# Side-chain replacements in a minibinder against Snurportin-1

The target was Snurportin-1 from teleost fish: MAFPAQDPYVLKASCKTYYETIRKTYRMNQEDNLQKKEDMIAARRRQRRRRLIKSRANVLQTEEERAIWTTVTVDMVSDEEDAILDGKPVWIVRPPERSTELSELCGVLQKRLDANQKYVLTHHARVGAERIDH

The starting design was a helical minibinder of 83 residues: SMEELMEEILEVLKEGKGKETVEEIKEKIYDLIDEHGYFYSEMVQKFITALVLLYQNGLEEEVKMAEEDLREVIEKENEELSQ

Folding the sequences together gives this model.
Amino acid sequence: MAFPAQDPYVLKASCKTYYETIRKTYRMNQEDNLQKKEDMIAARRRQRRRRLIKSRANVLQTEEERAIWTTVTVDMVSDEEDAILDGKPVWIVRPPERSTELSELCGVLQKRLDANQKYVLTHHARVGAERIDH
Amino acid sequence: SMEELMEEILEVLKEGKGKETVEEIKEKIYDLIDEHGYFYSEMVQKFITALVLLYQNGLEEEVKMAEEDLREVIEKENEELSQ
Repeated sequence: MAFPAQDPYVLKASCKTYYETIRKTYRMNQEDNLQKKEDMIAARRRQRRRRLIKSRANVLQTEEERAIWTTVTVDMVSDEEDAILDGKPVWIVRPPERSTELSELCGVLQKRLDANQKYVLTHHARVGAERIDH
Repeated sequence: SMEELMEEILEVLKEGKGKETVEEIKEKIYDLIDEHGYFYSEMVQKFITALVLLYQNGLEEEVKMAEEDLREVIEKENEELSQ
């Protein structure tokens, strides 16, 4: 930082100003509208995909699996959408276009996650396959 | 719970002060929010940045205010998404 961060008074004032600006912006933008809600839904889909990548990374077992997983991006994992099936909340799985190899790995990793009690306690049951049906 | 999440965030701030970068601390906080099952928007991320900076600079009064704001934004966004 080229600005004199060594002056504690200036640094503290800058932190206060930043916070006050964020707070003001938030208060000014509290109007509900359809575009805002649509944007939040899209952002939640992306957050769920990022979390899925991270969760699946924790259950990798082989060097071959790890090698494949290092190439995975947020666009290569399935969306999870809220739904109700037979009166129970579930997630509908919507896989992206991707290789058969990756789809099979995603299925294997998901099966490992579904066997983990901590994971199951914080996630809805999933409906749908990790690959697009033909 | 939200109470547990806010306590854990404070612990991350305490443990990271003087040891971790702002970005490292923020990433840990994002992980906590995810682990508790909450969505967090860019606005939440901005409040987290503000919170980390305030905490690292000893602005205790503003830290308390920012914690309350952060809680409010998370609760409102997740309530809205439940509809």

In the starting complex, binder helices 3 and 4 lay along a target helix bearing Tyr18, Tyr19, Ile22 and Tyr26, flanked by basic Lys16 and Arg23. The end of binder helix 4 reached target Met40, Ile41 and Arg44, while helix 2 and the following loop faced target Gln47, Arg51 and Lys54.

All structures and binding effects here are computed predictions, not experimental findings. Each step was made on the best design so far, called the parent, and compared with it.

## Step 1: F39Y, E72D and K76E

Binding after F39Y, E72D and K76E was predicted to be weaker. Binder Tyr39 kept the phenylalanine's contacts with target Ala43 and Arg44 and added Gln47. Glu76 gained hydrogen bonds to target Tyr26 and Gln30, while the shorter Asp72 lost a marginal contact with them. Binder Tyr38 also lost its backbone hydrogen bond with target Gln47. The new polar contacts may not have repaid the cost of shedding water.

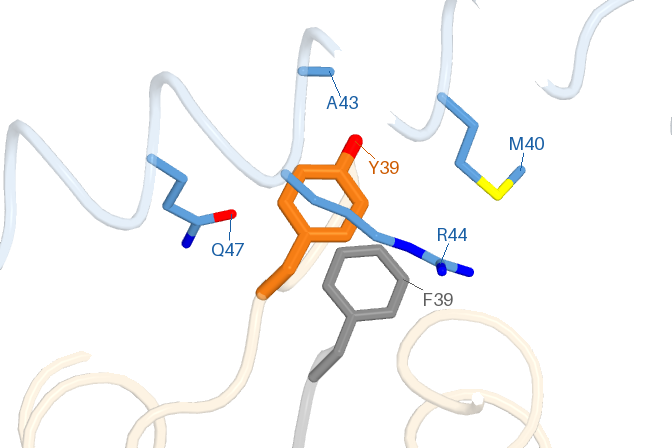
F39Y beside target Met40, Ala43, Arg44 and Gln47, with the old side chain gray, the new one orange and target residues blue. Here and below, any dashes link polar atoms that lie close in one sampled model; only those that persist from model to model count as bonds in the text.

## Step 2: F39A, L59E and V73W

Grafting F39A, L59E and V73W onto the parent loosened its modelled grip. Binder Ala39 no longer reached target Arg44, and neighbouring Tyr40 let go of target Gln47. Glu59 formed a salt bridge with target Lys12 but left Lys16, and Trp73 added target Arg23 to the valine's Tyr26 contact. Lost packing around the loop plausibly outweighed these gains.

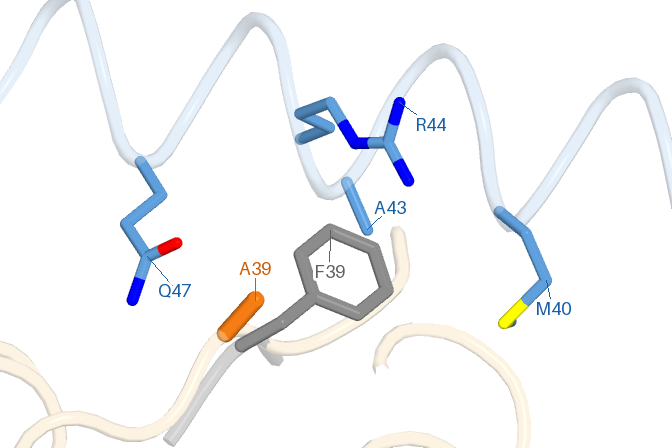
F39A beside target Met40, Ala43, Arg44 and Gln47.

## Step 3: D34S

The D34S variant looked, by prediction, like neither a better nor a worse binder than the parent, and was not kept. Binder Ser34 gave up the aspartate's hydrogen bond to target Gln47, retained the backbone hydrogen bond with Arg51 and settled against that arginine. Binder Phe39 gained contact with target Gln47, suggesting a roughly even trade.

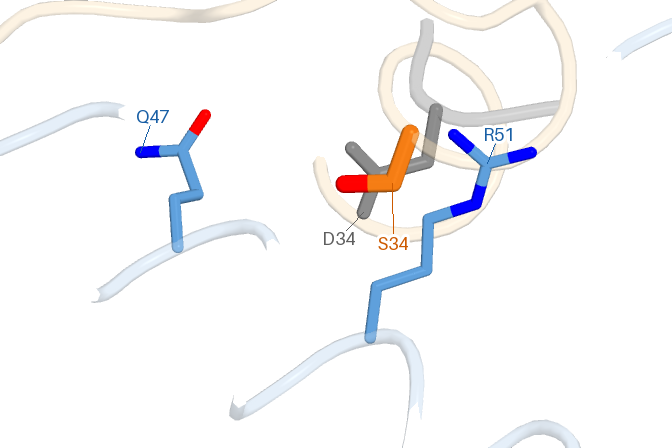
D34S with target Gln47 and Arg51.

## Step 4: M65W

Against the target, the M65W variant was computed to perform on par with the parent, which was retained. Like the methionine, binder Trp65 rested against target Tyr19 and shared a backbone hydrogen bond with it. The larger ring found no new partner.

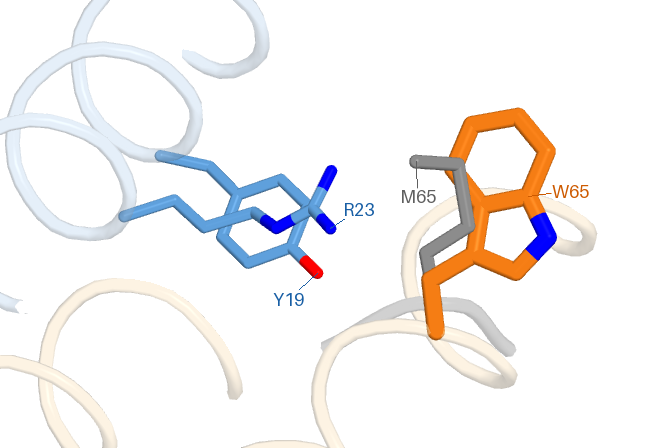
M65W with target Tyr19 and Arg23.

## Step 5: E35D, E72F and E80I

The combination of E35D, E72F and E80I was flagged as probably tighter in the model, and became the parent. Binder Glu80 had sat near the like charge of target Asp32; Ile80 removed that pairing and lay against target Lys37, whose long hydrocarbon stem suits a nonpolar neighbour. Phe72 turned a glancing contact with target Tyr26 into proper packing, while Asp35 only grazed the target. Relieved repulsion and aromatic packing were both plausible causes, though neither was isolated.

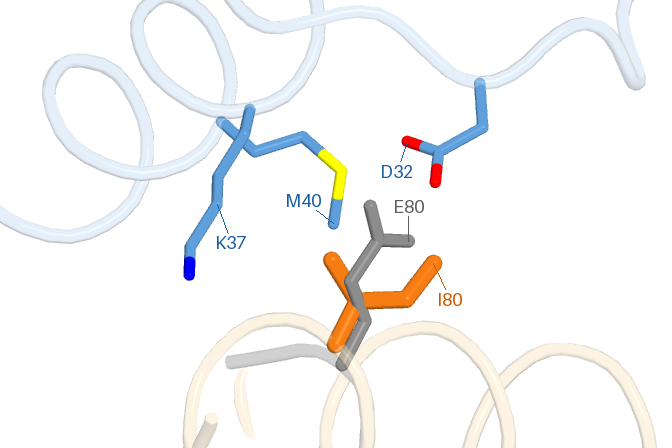
E80I with target Asp32, Lys37 and Met40.

## Step 6: D34L, E62R and E77H

Predicted binding after D34L, E62R and E77H was much weaker. Binder Leu34 lost the aspartate's hold on target Gln47 and Arg51, and His77 lost target Met40. Arg62 replaced a salt bridge to target Lys16 with a positive charge beside that lysine. The bridge from binder Asp31 to target Lys54 also broke, so the damage was probably spread across the interface.

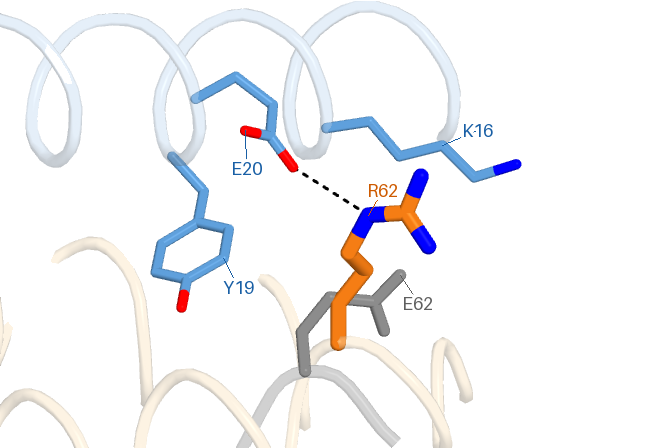
E62R with target Lys16, Tyr19 and Glu20.

## Step 7: D34S

Grafting D34S onto the current parent improved its predicted grip, and the replacement was carried forward. Binder Ser34 again kept target Arg51 and released Gln47, which binder Phe39 picked up. The contacts resembled those in step 3 and did not explain the different outcome. The changed background, including neighbouring Asp35, may have mattered.

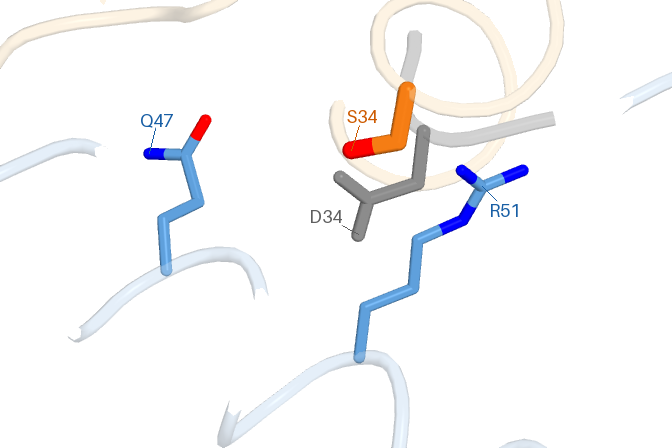
D34S with target Gln47 and Arg51.

## Step 8: G37F, L53K and M65W

The variant with G37F, L53K and M65W looked like a far worse binder in the model. The pose shifted, binder Phe37 found no stable partner, and Trp65 stayed on target Tyr19. Binder Leu53 had touched target Met1, whereas Lys53 merely brushed target Cys15 and Tyr18. Since M65W alone had been neutral, suspicion fell on the added charge near this largely nonpolar surface, or on the loss of a flexible glycine.

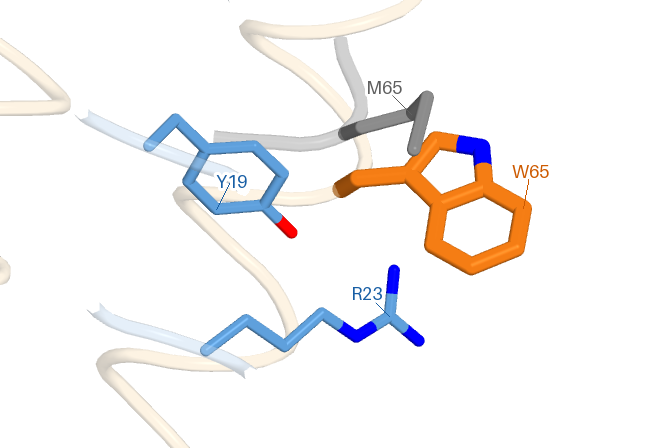
M65W with target Tyr19 and Arg23.

## Step 9: L59A, L81F and Q83R

The variant carrying L59A, L81F and Q83R was predicted to perform far worse than the parent. Binder Ala59 still touched target Lys12 and Lys16, and Phe81 still met target Met40, Ile41 and Arg44. Arg83 lost the glutamine's backbone hydrogen bond with target Lys37. These contacts hardly explained so large a drop, though the same partners can conceal a poorer fit.

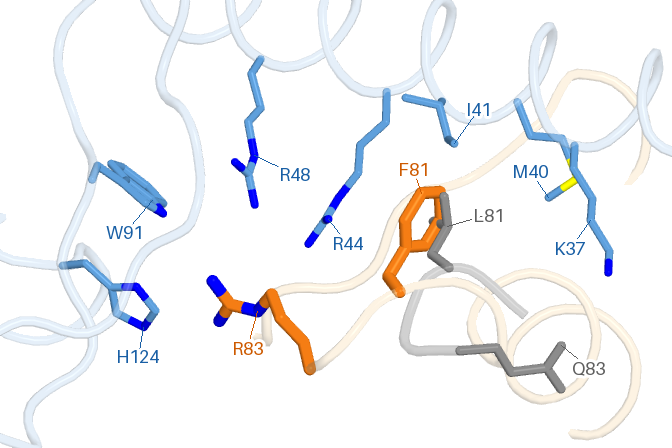
L81F and Q83R with target residues including Lys37, Met40, Ile41 and Arg44.

## Step 10: Y38I, L59I and F72M

Together, Y38I, L59I and F72M came out as probably looser in the prediction. Binder Ile38 and Ile59 kept their predecessors' partners, but Met72 only skimmed target Tyr26, where the phenylalanine had packed. Salt bridges from binder Asp35 to target Arg51 and from binder Glu62 to target Lys16 also vanished. Either kind of loss could have contributed.

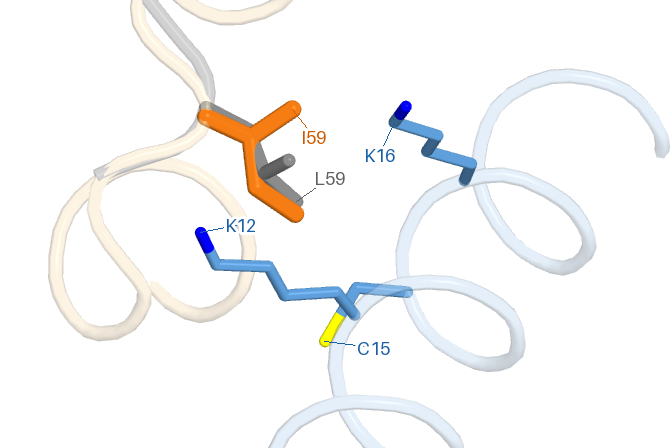
L59I with target Lys12, Cys15 and Lys16.

## Step 11: S34Q, D35R and M43I

Computed binding after S34Q, D35R and M43I was far weaker. Binder residues 34 and 35 both left target Arg51: Gln34 moved to target Arg48 and Trp91, and Arg35 to target Thr122, His123 and His124. Ile43 kept target Tyr26 but lost Thr25. Although binder Glu27 took over a salt bridge to Arg51, Asp31 lost its bridge to target Lys54. The charge reversal probably suited this basic region poorly.

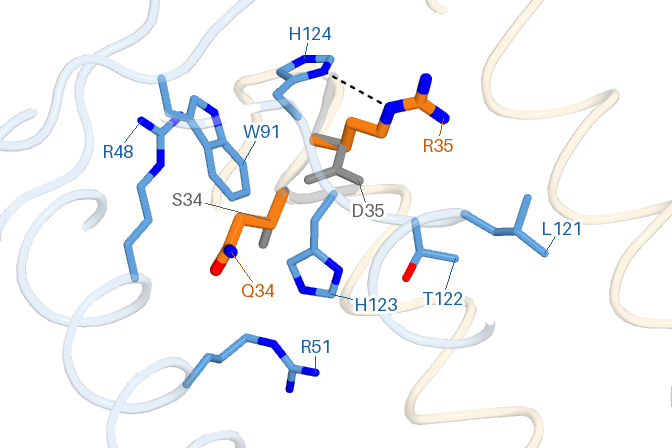
D35R and S34Q with target Arg48, Arg51, Trp91 and Leu121 to His124, the old binder laid onto the new pose.

## Step 12: Y40A, E62L and Q83G

Adding Y40A, E62L and Q83G greatly loosened the parent's predicted grip. Binder Ala40 retained a backbone hydrogen bond with target Gln47 but lost the ring's packing. Leu62 touched target Lys16 and Tyr19 yet could not form the glutamate's salt bridge, and Gly83 lost the hydrogen bond with target Lys37. Each replacement removed an interaction, so none could be singled out.

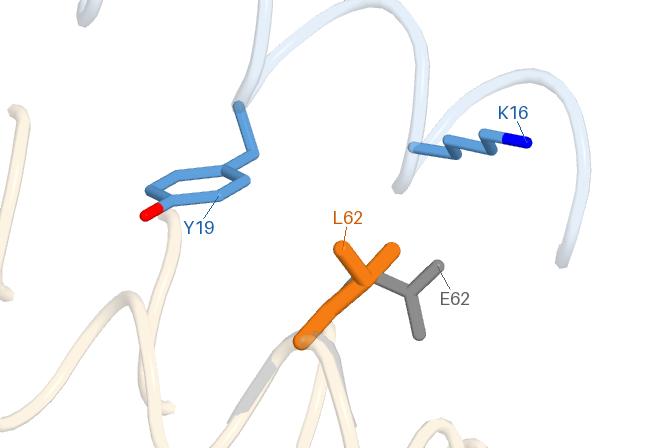
E62L with target Lys16 and Tyr19.

## Step 13: F39M, A50I and N57H

In the model, the variant with F39M, A50I and N57H looked like a much worse binder. It could not be placed reliably, so its contacts were unknown. In the parent, binder Phe39 had covered target Met40, Ala43, Arg44 and Gln47, Asn57 had met target Leu11, and Ala50 had sat against target Tyr18 and Tyr19. A branched isoleucine may have been too bulky beside those rings.

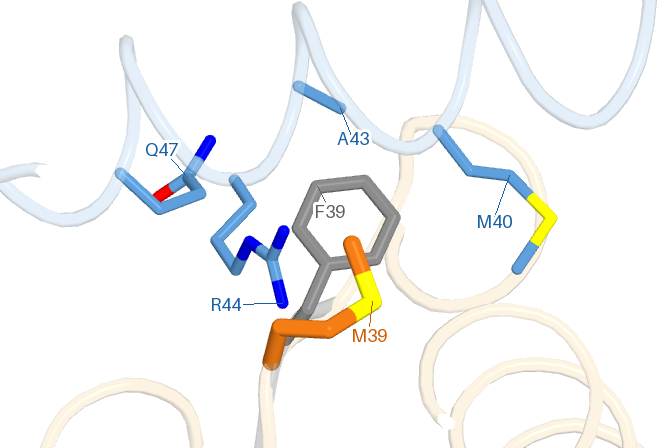
F39M with target Met40, Ala43, Arg44 and Gln47.

## Step 14: L81D

Against the target, the L81D variant was expected to perform far worse than the parent. Binder Leu81 had nestled against target Met40, Ile41 and Arg44; Asp81 abandoned them and only brushed target Lys37, which binder Ile80 released. This lone replacement suggested that the patch needed hydrophobic bulk, even with an arginine available to attract an acid.

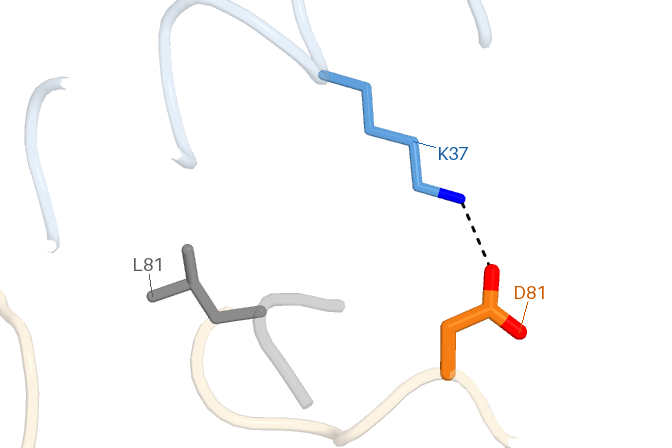
L81D with target Lys37, the old binder laid onto the new pose.

## Step 15: M65W

On the current parent, M65W was flagged as probably indistinguishable in predicted binding, and was not kept. Binder Trp65 reproduced the methionine's contacts with target Tyr19, and nothing else changed. The position seemed to accept either large nonpolar side chain.

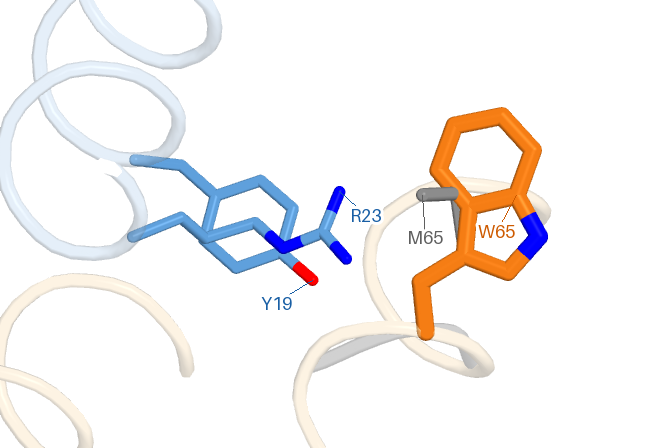
M65W with target Tyr19 and Arg23.

## Step 16: D31G, A50L and E77L

Binding after D31G, A50L and E77L was modelled as much weaker, and no trustworthy pose emerged. Gly31 removed the acid that had paired with target Lys54 and may have destabilised binder helix 2. Leu77 replaced a glutamate that had touched target Met40. Leu50, like Ile50 earlier, put bulk where alanine had met target Tyr18 and Tyr19. Crowding there would fit both results, although position 50 was never changed alone.

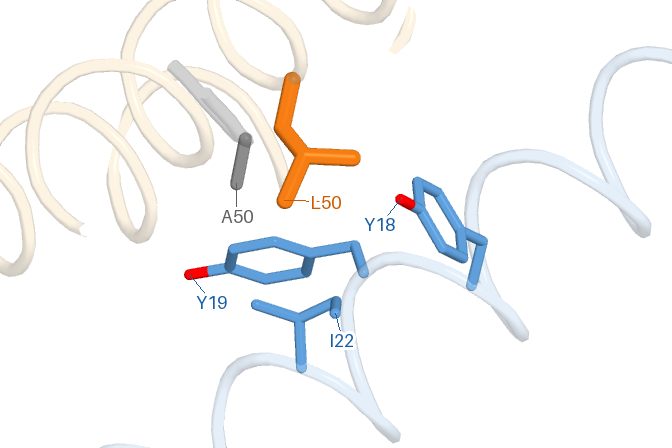
A50L with target Tyr18, Tyr19 and Ile22.

## Step 17: T49V

Grafting T49V onto the parent loosened its computed grip. Binder Val49 lay against target Tyr18 just as the threonine had, and Leu53 joined it, so the contacts did not account for the decline. The side chains are nearly the same shape, which hinted that the hydroxyl was useful.

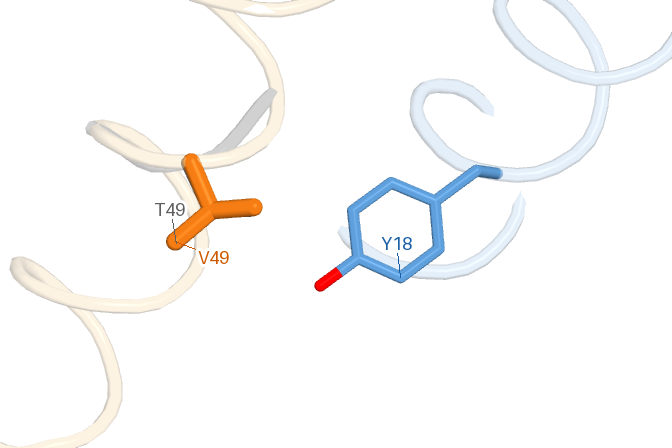
T49V with target Tyr18.

## Step 18: I33L, G37F and M65W

The variant with I33L, G37F and M65W looked like a better binder in the prediction, and was kept. Binder Phe37 reached target Trp91, Thr122, His123 and His124, an aromatic-rich patch that the glycine had not engaged. Leu33 made no lasting target contact, and Trp65 remained on target Tyr19. The new ring packing was the likeliest cause, but Phe37 had missed this patch in step 8, so Leu33 or the retained Leu53 may have helped position it.

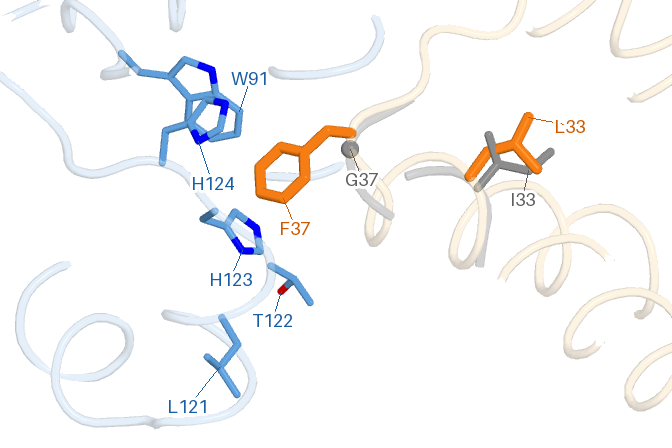
G37F and I33L with target Trp91, Leu121, Thr122, His123 and His124.

## The final design

The best design came from step 18: SMEELMEEILEVLKEGKGKETVEEIKEKIYDLLSDHFYFYSEMVQKFITALVLLYQNGLEEEVKWAEEDLRFVIEKENEILSQ

It carried I33L, D34S, E35D, G37F, M65W, E72F and E80I. It was predicted to bind far better than the starting design, and its interface was modelled with confidence.

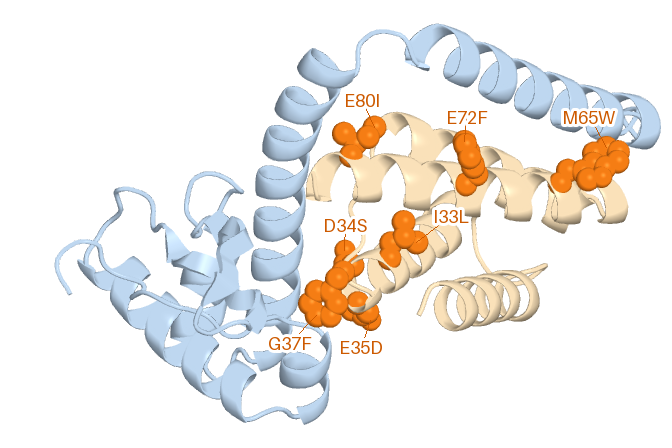
The whole final complex, with the target pale blue, the binder pale orange and side chains that differ from the start as orange spheres.

## What this target wants from a binder

The predictions favoured close, mostly nonpolar packing along target Tyr18, Tyr19, Ile22 and Tyr26. Binder Met43, Phe47 and Leu54 supplied much of it, alongside a small Ala50, threonine rather than valine at 49, and an aromatic ring at 72. Binder position 65 accepted methionine or tryptophan.

Around target Lys37, Met40 and Ile41, the favoured designs placed hydrophobic Ile80 and Leu81, with Leu81 the more directly supported. Binder Phe39 and Tyr40 covered the area of target Gln47, and Phe37 could extend the interface to target Trp91 and His124. Acidic binder residues 31, 35, 62 and 69 paired with target Lys54, Arg51, Lys16 and Arg23, respectively, while a small serine suited position 34 in the later background.

The predictions argued against aspartate at binder position 81. Less directly, because these replacements came in groups, they disfavoured bulk at 50, positive charge at 35, 53 or 62, and trimming the rings at 39 and 40.